# Substitutions in a nanobody against ThiS

The target is the bacterial thiamine biosynthesis protein ThiS.

Target sequence: MPHGHVEVHVNGRPQDVPPDTSVRELLARLGIAGERIAVAVNRSVVPRSAFDTHQLAAGDRVEILEAVGGG

Starting nanobody, numbered sequentially along the chain: QVQLQESGGGLVQPGGSLRLSCAASGDISIMSQLGWYRQSPGKQRELVATILSDGLAAHVYSVKGRFTISRENAKNAWYLQMNSLKPEDTGVYYCHALKTPTDDSWGQGTQVTVSS

Backbone model:
């Protein structure tokens, strides 16, 4: 892997991303869009307000989930 | 440290329903999130559903439309309603309470077996 990429795991599968990739950028790279998306990193939910600022690190385990309960 | 105890597991036929309960020994209103995980033999423990302090629920896509997480702060409890159960839902289900990313608690697990 060239310098500047790190490996994370998304729904149990490896994914290489640039360093300091945010949760929002990860979703965009994977082509994942929608209003009812929740994301957990290392078993802790990242609030949607933090998608643009939460940066991923090597070895992070990311779960992309269906959000329910909003109107 | 909060102690957690699951109940409501058992043997059920495909298409059946179960309701899991998690009872906590302390105040769950201070937890940032509550959840359910499951583990099949020989596999890693996986997230099934989580519910935040503001009531936002999230479920893995494999249980979409079939499972519903809910909570009752007044009873220090949360639940997993499991409908339309499939053999692949078989496993040990654990409840989980997260206060901070480094301060969490797990239950002992309850077996769910879906078999004809």
């Amino acid at each position: 892997m060239p310098h500047g990429h790190v490996e994370v795991h998304v729904n149990g599968r490896p994914q290489d991303v640039p360093p300091d990739t945010s949760v929002r950028e990860l979703l965009a790279r994977l082509g994942i869009a929608g209003e009812r998306i929740a994301v957990a990193v290392n078993r802790s939910v990242v609030p949607r307000s933090a998608f643009d600022t939460h940066q991923l690190a090597a070895g992070d385990r990311v779960e992309i989930l269906e959000a329910v309960g909003g109107g | 440290q909060v102690q957690l105890q699951e109940s409501g597991g058992g043997l059920v036929q495909p298409g059946g329903s179960l309701r899991l309960s998690c009872a906590a020994s302390g105040d769950i209103s201070i937890m940032s999130q509550l959840g359910w995980y499951r583990q099949s033999p020989g596999k890693q423990r996986e997230l099934v559903a989580t519910i935040l302090s503001d009531g936002l629920a999230a479920h893995v896509y494999s249980v979409k439309g079939r499972f519903t997480i809910s909570r009752e702060n007044a009873k220090n409890a949360w639940y997993l309603q499991m409908n339309s159960l499939k053999p692949e839902d078989t496993g040990v289900y654990y409840c989980h309470a997260l206060k901070t990313p480094t301060d969490d608690s797990w239950g002992q697990g309850t077996q769910v077996t879906v078999s004809s």

All structures and outcomes here are a model's predictions, and none has been verified by measurement.

## L to F at position 98

The starting design is the current lead. Its L98, in CDR3, rests against target S44, and this mutant puts an aromatic ring there. The short version: binding is predicted to be much worse. The model finds no reliable placement for the mutant, so its contacts are unknown. The ring may fit poorly where leucine sits.

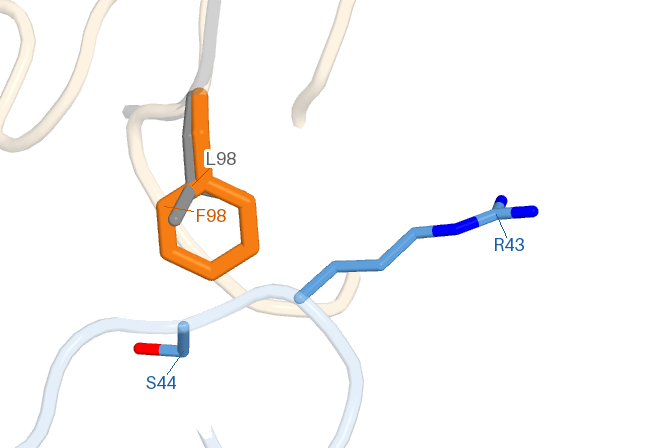
L to F at position 98 is overlaid on the lead's pose near target R43 and S44, with the old side chain gray, the new one orange and target residues blue. Dashes in these pictures mark polar contacts in a single prediction; a bond that most other predictions lack is treated as absent in the text.

## A to D at position 58

Binder A58, in CDR2, sits against target L65. With aspartate in its place, the predicted strength of binding shrinks sharply. No dependable complex emerges, perhaps because a larger, charged group is hard to accommodate beside a leucine.

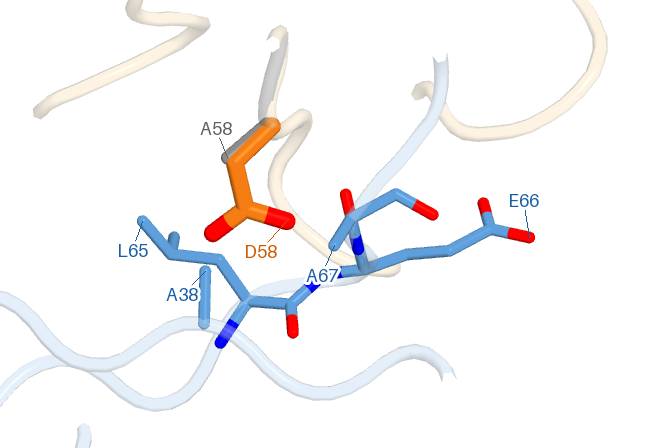
A to D at position 58 is overlaid on the lead's pose near target A38, L65, E66 and A67.

## A to V at position 58

Valine keeps the side chain facing target L65 nonpolar while adding two methyl groups. This mutant's predicted affinity decreases greatly, and its placement is uncertain. Since valine is uncharged, size is the likelier problem shared with aspartate.

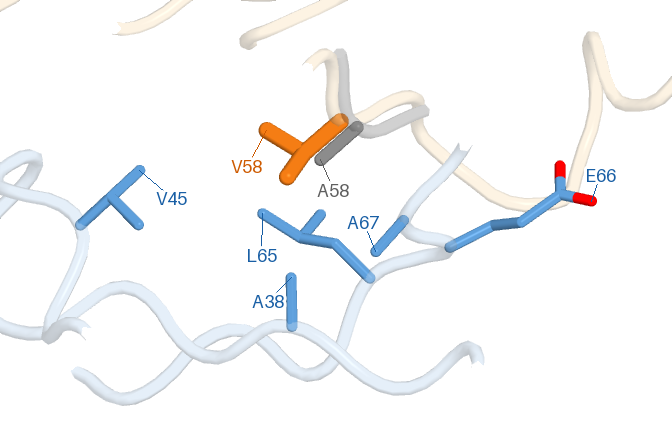
A to V at position 58 is shown with target A38, V45, L65, E66 and A67.

## L to P at position 52, L to M at 56 and A to S at 57

In the binder's CDR2, L52 contacts target V45, L56 grazes target A67 and V68, and A57 forms a backbone-to-backbone hydrogen bond with V68. Following these substitutions, the target is expected to be bound far more weakly than by the current lead. The model cannot settle on a complex. Proline may distort the backbone, but the three effects cannot be separated.

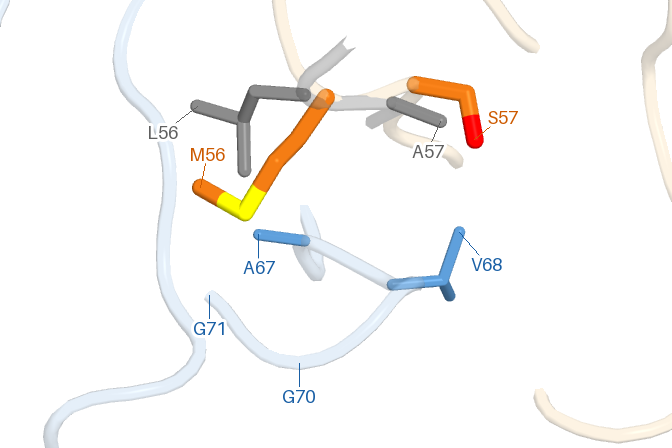
L to M at position 56 and A to S at 57 are shown with target A67, V68, G70 and G71.

## T to N at position 50

Binder T50, in CDR2, only brushes target V45 and L65. Introduce asparagine and what you get is a steep predicted decline in binding. No trustworthy pose results, and such light contacts hardly explain the loss. Possibly a polar amide is unwelcome between two nonpolar side chains.

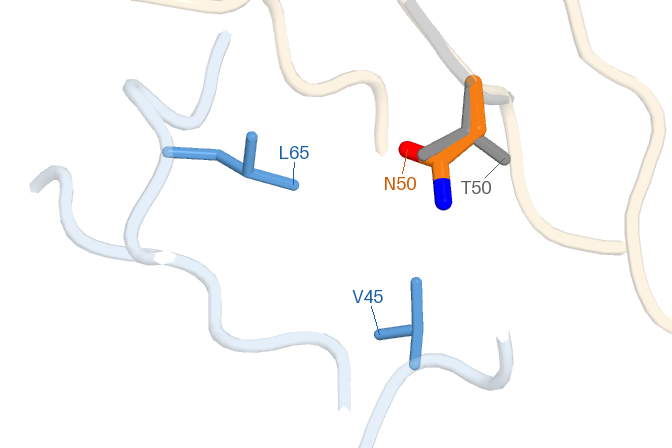
T to N at position 50 is overlaid on the lead's pose near target V45 and L65.

## L to F at position 52

Binder L52, which lies against target V45, becomes phenylalanine. In short, binding is expected to be much worse. The new contacts cannot be assigned. Both residues are hydrophobic, so the ring's bulk or flat shape is the probable cause.

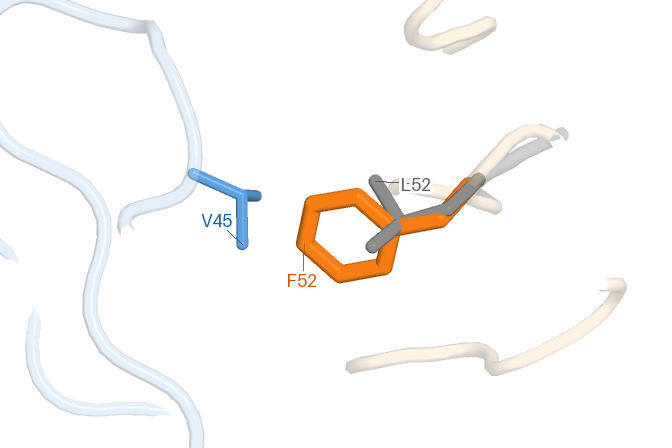
L to F at position 52 is overlaid on the lead's pose near target V45.

## Q to V at position 33, L to W at 56 and L to Y at 98

Binder Q33, in CDR1, hydrogen-bonds to the backbone of target R43 and V45 and lies against S44 and V45. Binder L56 skims target A67 and V68, while binder L98 meets target S44. For this mutant, modelled binding strength falls a long way, leaving no convincing pose. Valine cannot make glutamine's side-chain hydrogen bonds, though either new ring could also contribute.

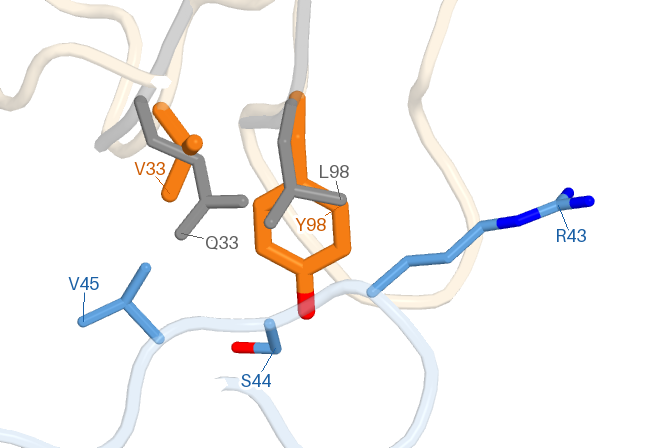
L to Y at position 98 and Q to V at 33 are overlaid on the lead's pose near target R43, S44 and V45.

## L to V at position 98

This substitution shortens the binder side chain that touches target S44. The mutant's expected affinity drops sharply, and its bound position is unresolved. Both a larger and a smaller hydrophobic residue fare badly here, suggesting that leucine's particular reach and shape matter.

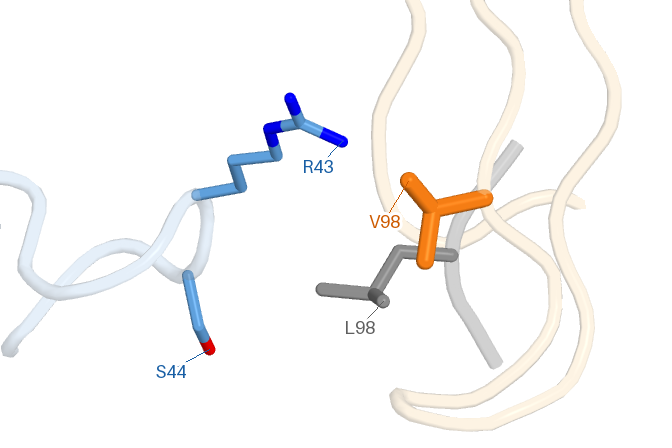
L to V at position 98 is shown with target R43 and S44.

## L to E at position 52

Glutamate replaces the binder leucine beside target V45. After this substitution, the target is predicted to be bound far less well than by the current lead. The model offers no firm arrangement. A carboxylate next to valine would probably lose water without gaining a polar partner.

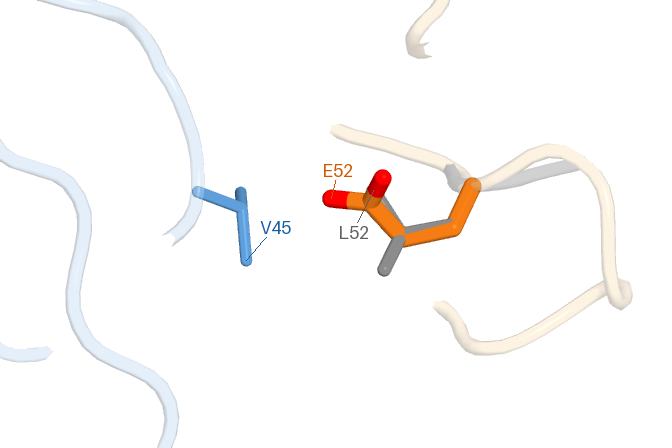
L to E at position 52 is overlaid on the lead's pose near target V45.

## A to K at position 58

Binder A58 presents only a methyl group to target L65. Introduce lysine and the result is a large computed decline in binding, with no reliable pose. Opposite charges and neutral valine all do poorly, which again suggests limited room.

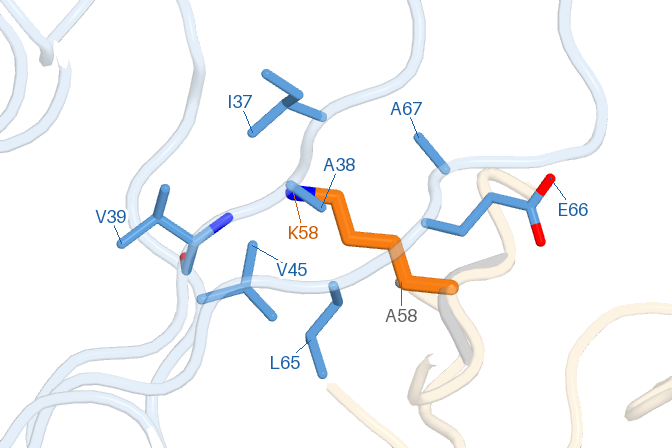
A to K at position 58 is overlaid on the lead's pose among target residues including A38, V45 and L65.

## Q to M at position 33, L to F at 56 and L to T at 98

This mutant replaces the binder amide bonded to the backbone of target R43 and V45, the leucine grazing target A67 and V68, and the leucine against target S44. The short version: predicted binding is far weaker. The mutant's interface cannot be defined. Losing the amide's hydrogen bonds is a plausible cause, but no substitution is isolated.

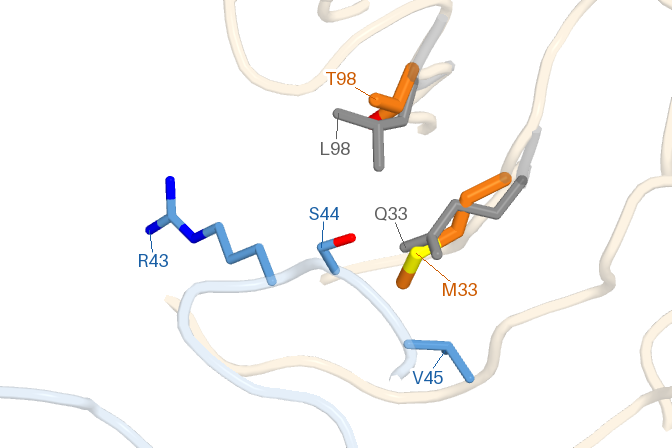
Q to M at position 33 and L to T at 98 are overlaid on the lead's pose near target R43, S44 and V45.

## A to H at position 58

Histidine brings a ring to where binder A58 meets target L65. For this mutant, predicted binding strength shrinks greatly. It too lacks a credible pose, consistent with a space that takes little more than a methyl group.

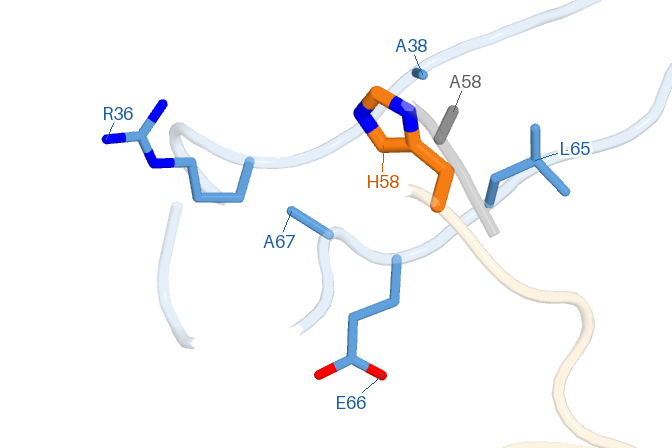
A to H at position 58 is shown with target R36, A38, L65, E66 and A67.

## H to F at position 59

Binder H59, in CDR2, shares a backbone-to-backbone hydrogen bond with target E66. With phenylalanine here, predicted affinity increases greatly, and the mutant becomes the current lead.

F59 keeps the hydrogen bond and adds packing against target V68, although binder V60 loses contact with target L65. The nonpolar ring probably covers valine more favorably than the polar imidazole can.

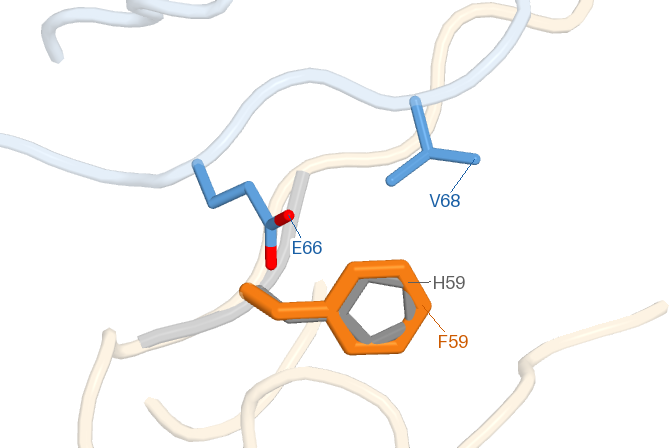
H to F at position 59 is shown with target E66 and V68.

## D to E at position 104

In the lead carrying F59, CDR3 residue D104 forms a salt bridge with target R43. Following substitution with glutamate, the target is expected to be bound better than by the current lead, so E104 is carried forward with F59.

The salt bridge remains, and E104 now also packs against R43. Elsewhere, binder L47 gains contact with target E63. The extra methylene plausibly lets the side chain lie along the arginine while keeping the charges paired.

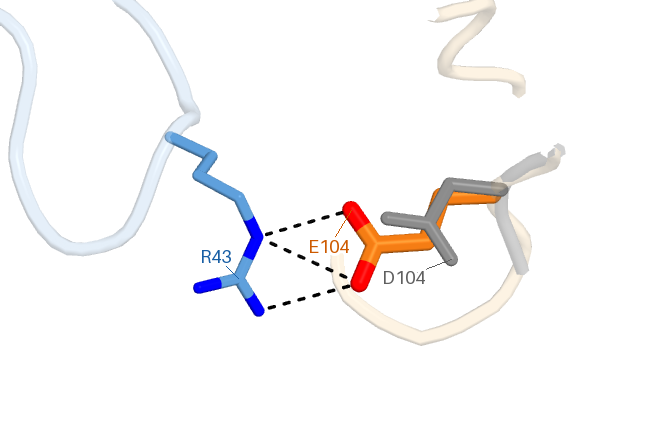
D to E at position 104 is shown with target R43.

## A to V at position 57

Binder A57 pairs with target V68 through their backbones. Introduce valine and you get essentially no shift in predicted binding, so the current lead keeps alanine. The hydrogen bond persists, as it needs no particular side chain. Binder K64 gains a salt bridge with target E66, without evident benefit.

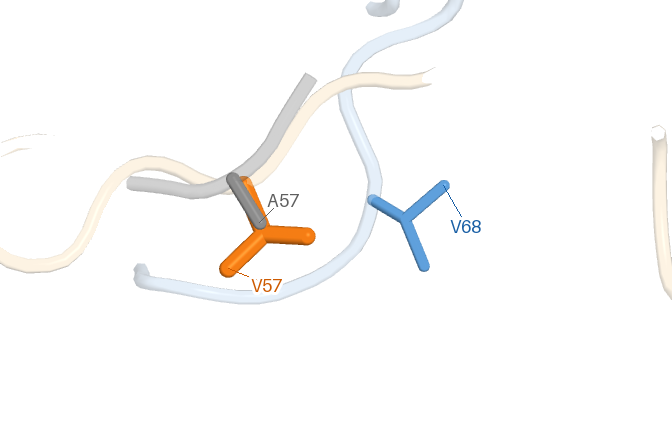
A to V at position 57 is shown with target V68.

## A to N at position 57

The same binder alanine, bonded to the backbone of target V68, now becomes asparagine. In brief, modelled binding is worse, and the lead is unchanged. The hydrogen bond survives, so the contacts do not explain the decline. Asparagine may suit this strand-like pairing less well than alanine or valine.

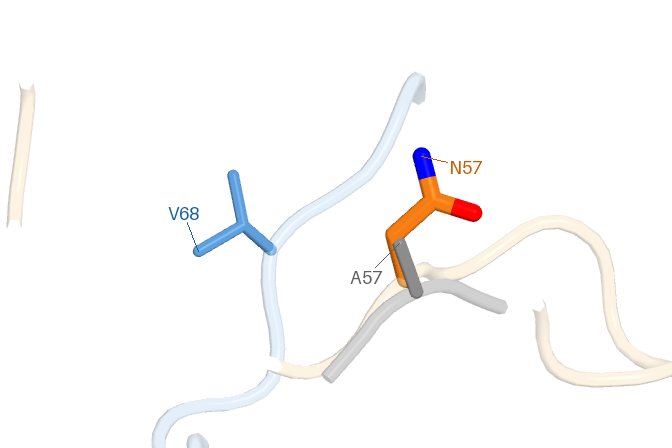
A to N at position 57 is shown with target V68.

## T to V at position 50, L to V at 52 and A to V at 57

In the current lead, T50 lightly touches target V45, L52 rests on that same residue, and A57 bonds to the backbone of target V68. With valine at all three positions, predicted binding strength grows, and this mutant becomes the lead.

Binder V50 brushes target V45 and L65, while V52 and V57 keep their predecessors' contacts. In the binder's framework, R45 gains a backbone hydrogen bond to target R61, and K64 a salt bridge with target E66. Valine favors extended backbones and may suit this nonpolar surface. Since V57 alone makes little difference, the gain probably involves position 50, position 52 or the combination.

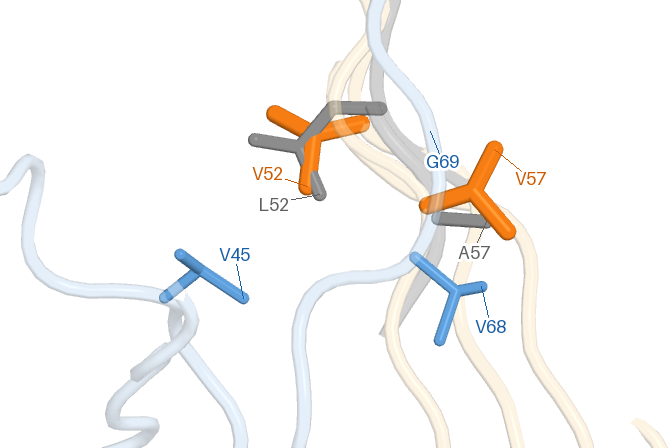
A to V at position 57 and L to V at 52 are shown with target V45, V68 and G69.

## The resulting design

The best design overall carries V50, V52, V57, F59 and E104. Its interface is confidently modelled, and it is predicted to bind far better than the starting nanobody.

Final sequence: QVQLQESGGGLVQPGGSLRLSCAASGDISIMSQLGWYRQSPGKQRELVAVIVSDGLVAFVYSVKGRFTISRENAKNAWYLQMNSLKPEDTGVYYCHALKTPTDESWGQGTQVTVSS

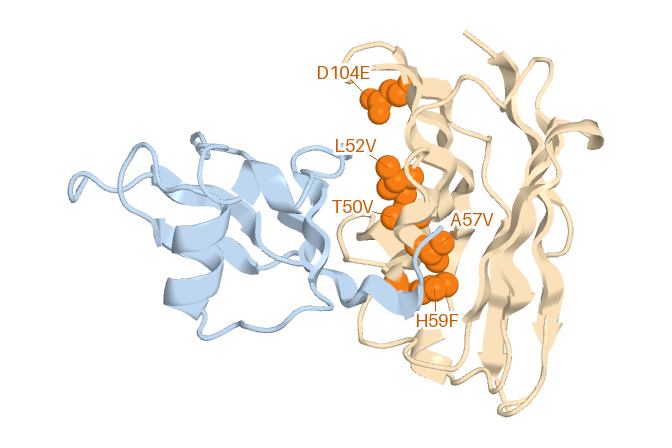
The final complex shows the target in pale blue and the binder in pale orange, with side chains that differ from the start as orange spheres.

## What ThiS wants from a binder

The predictions favor a binder whose backbone at positions 57 and 59 pairs with target V68 and E66, supported by nonpolar packing. That means phenylalanine at 59, alanine at 58, and alanine or valine at 57. Compact aliphatic residues suit target V45, with valines at binder positions 50 and 52 favored as part of a combination.

At the target's R43 to V45 loop, the predictions favor glutamate at binder position 104 and leucine at 98. Binder Q33 supplies hydrogen bonds and seems worth keeping, though it is never changed alone. Framework residues Y37, L47, Y61, K64 and W106 also support the interface, but alternatives are untested.

The substitutions to avoid, on these predictions, are larger side chains at 58, phenylalanine or glutamate at 52, asparagine at 50 or 57, and phenylalanine or valine at 98.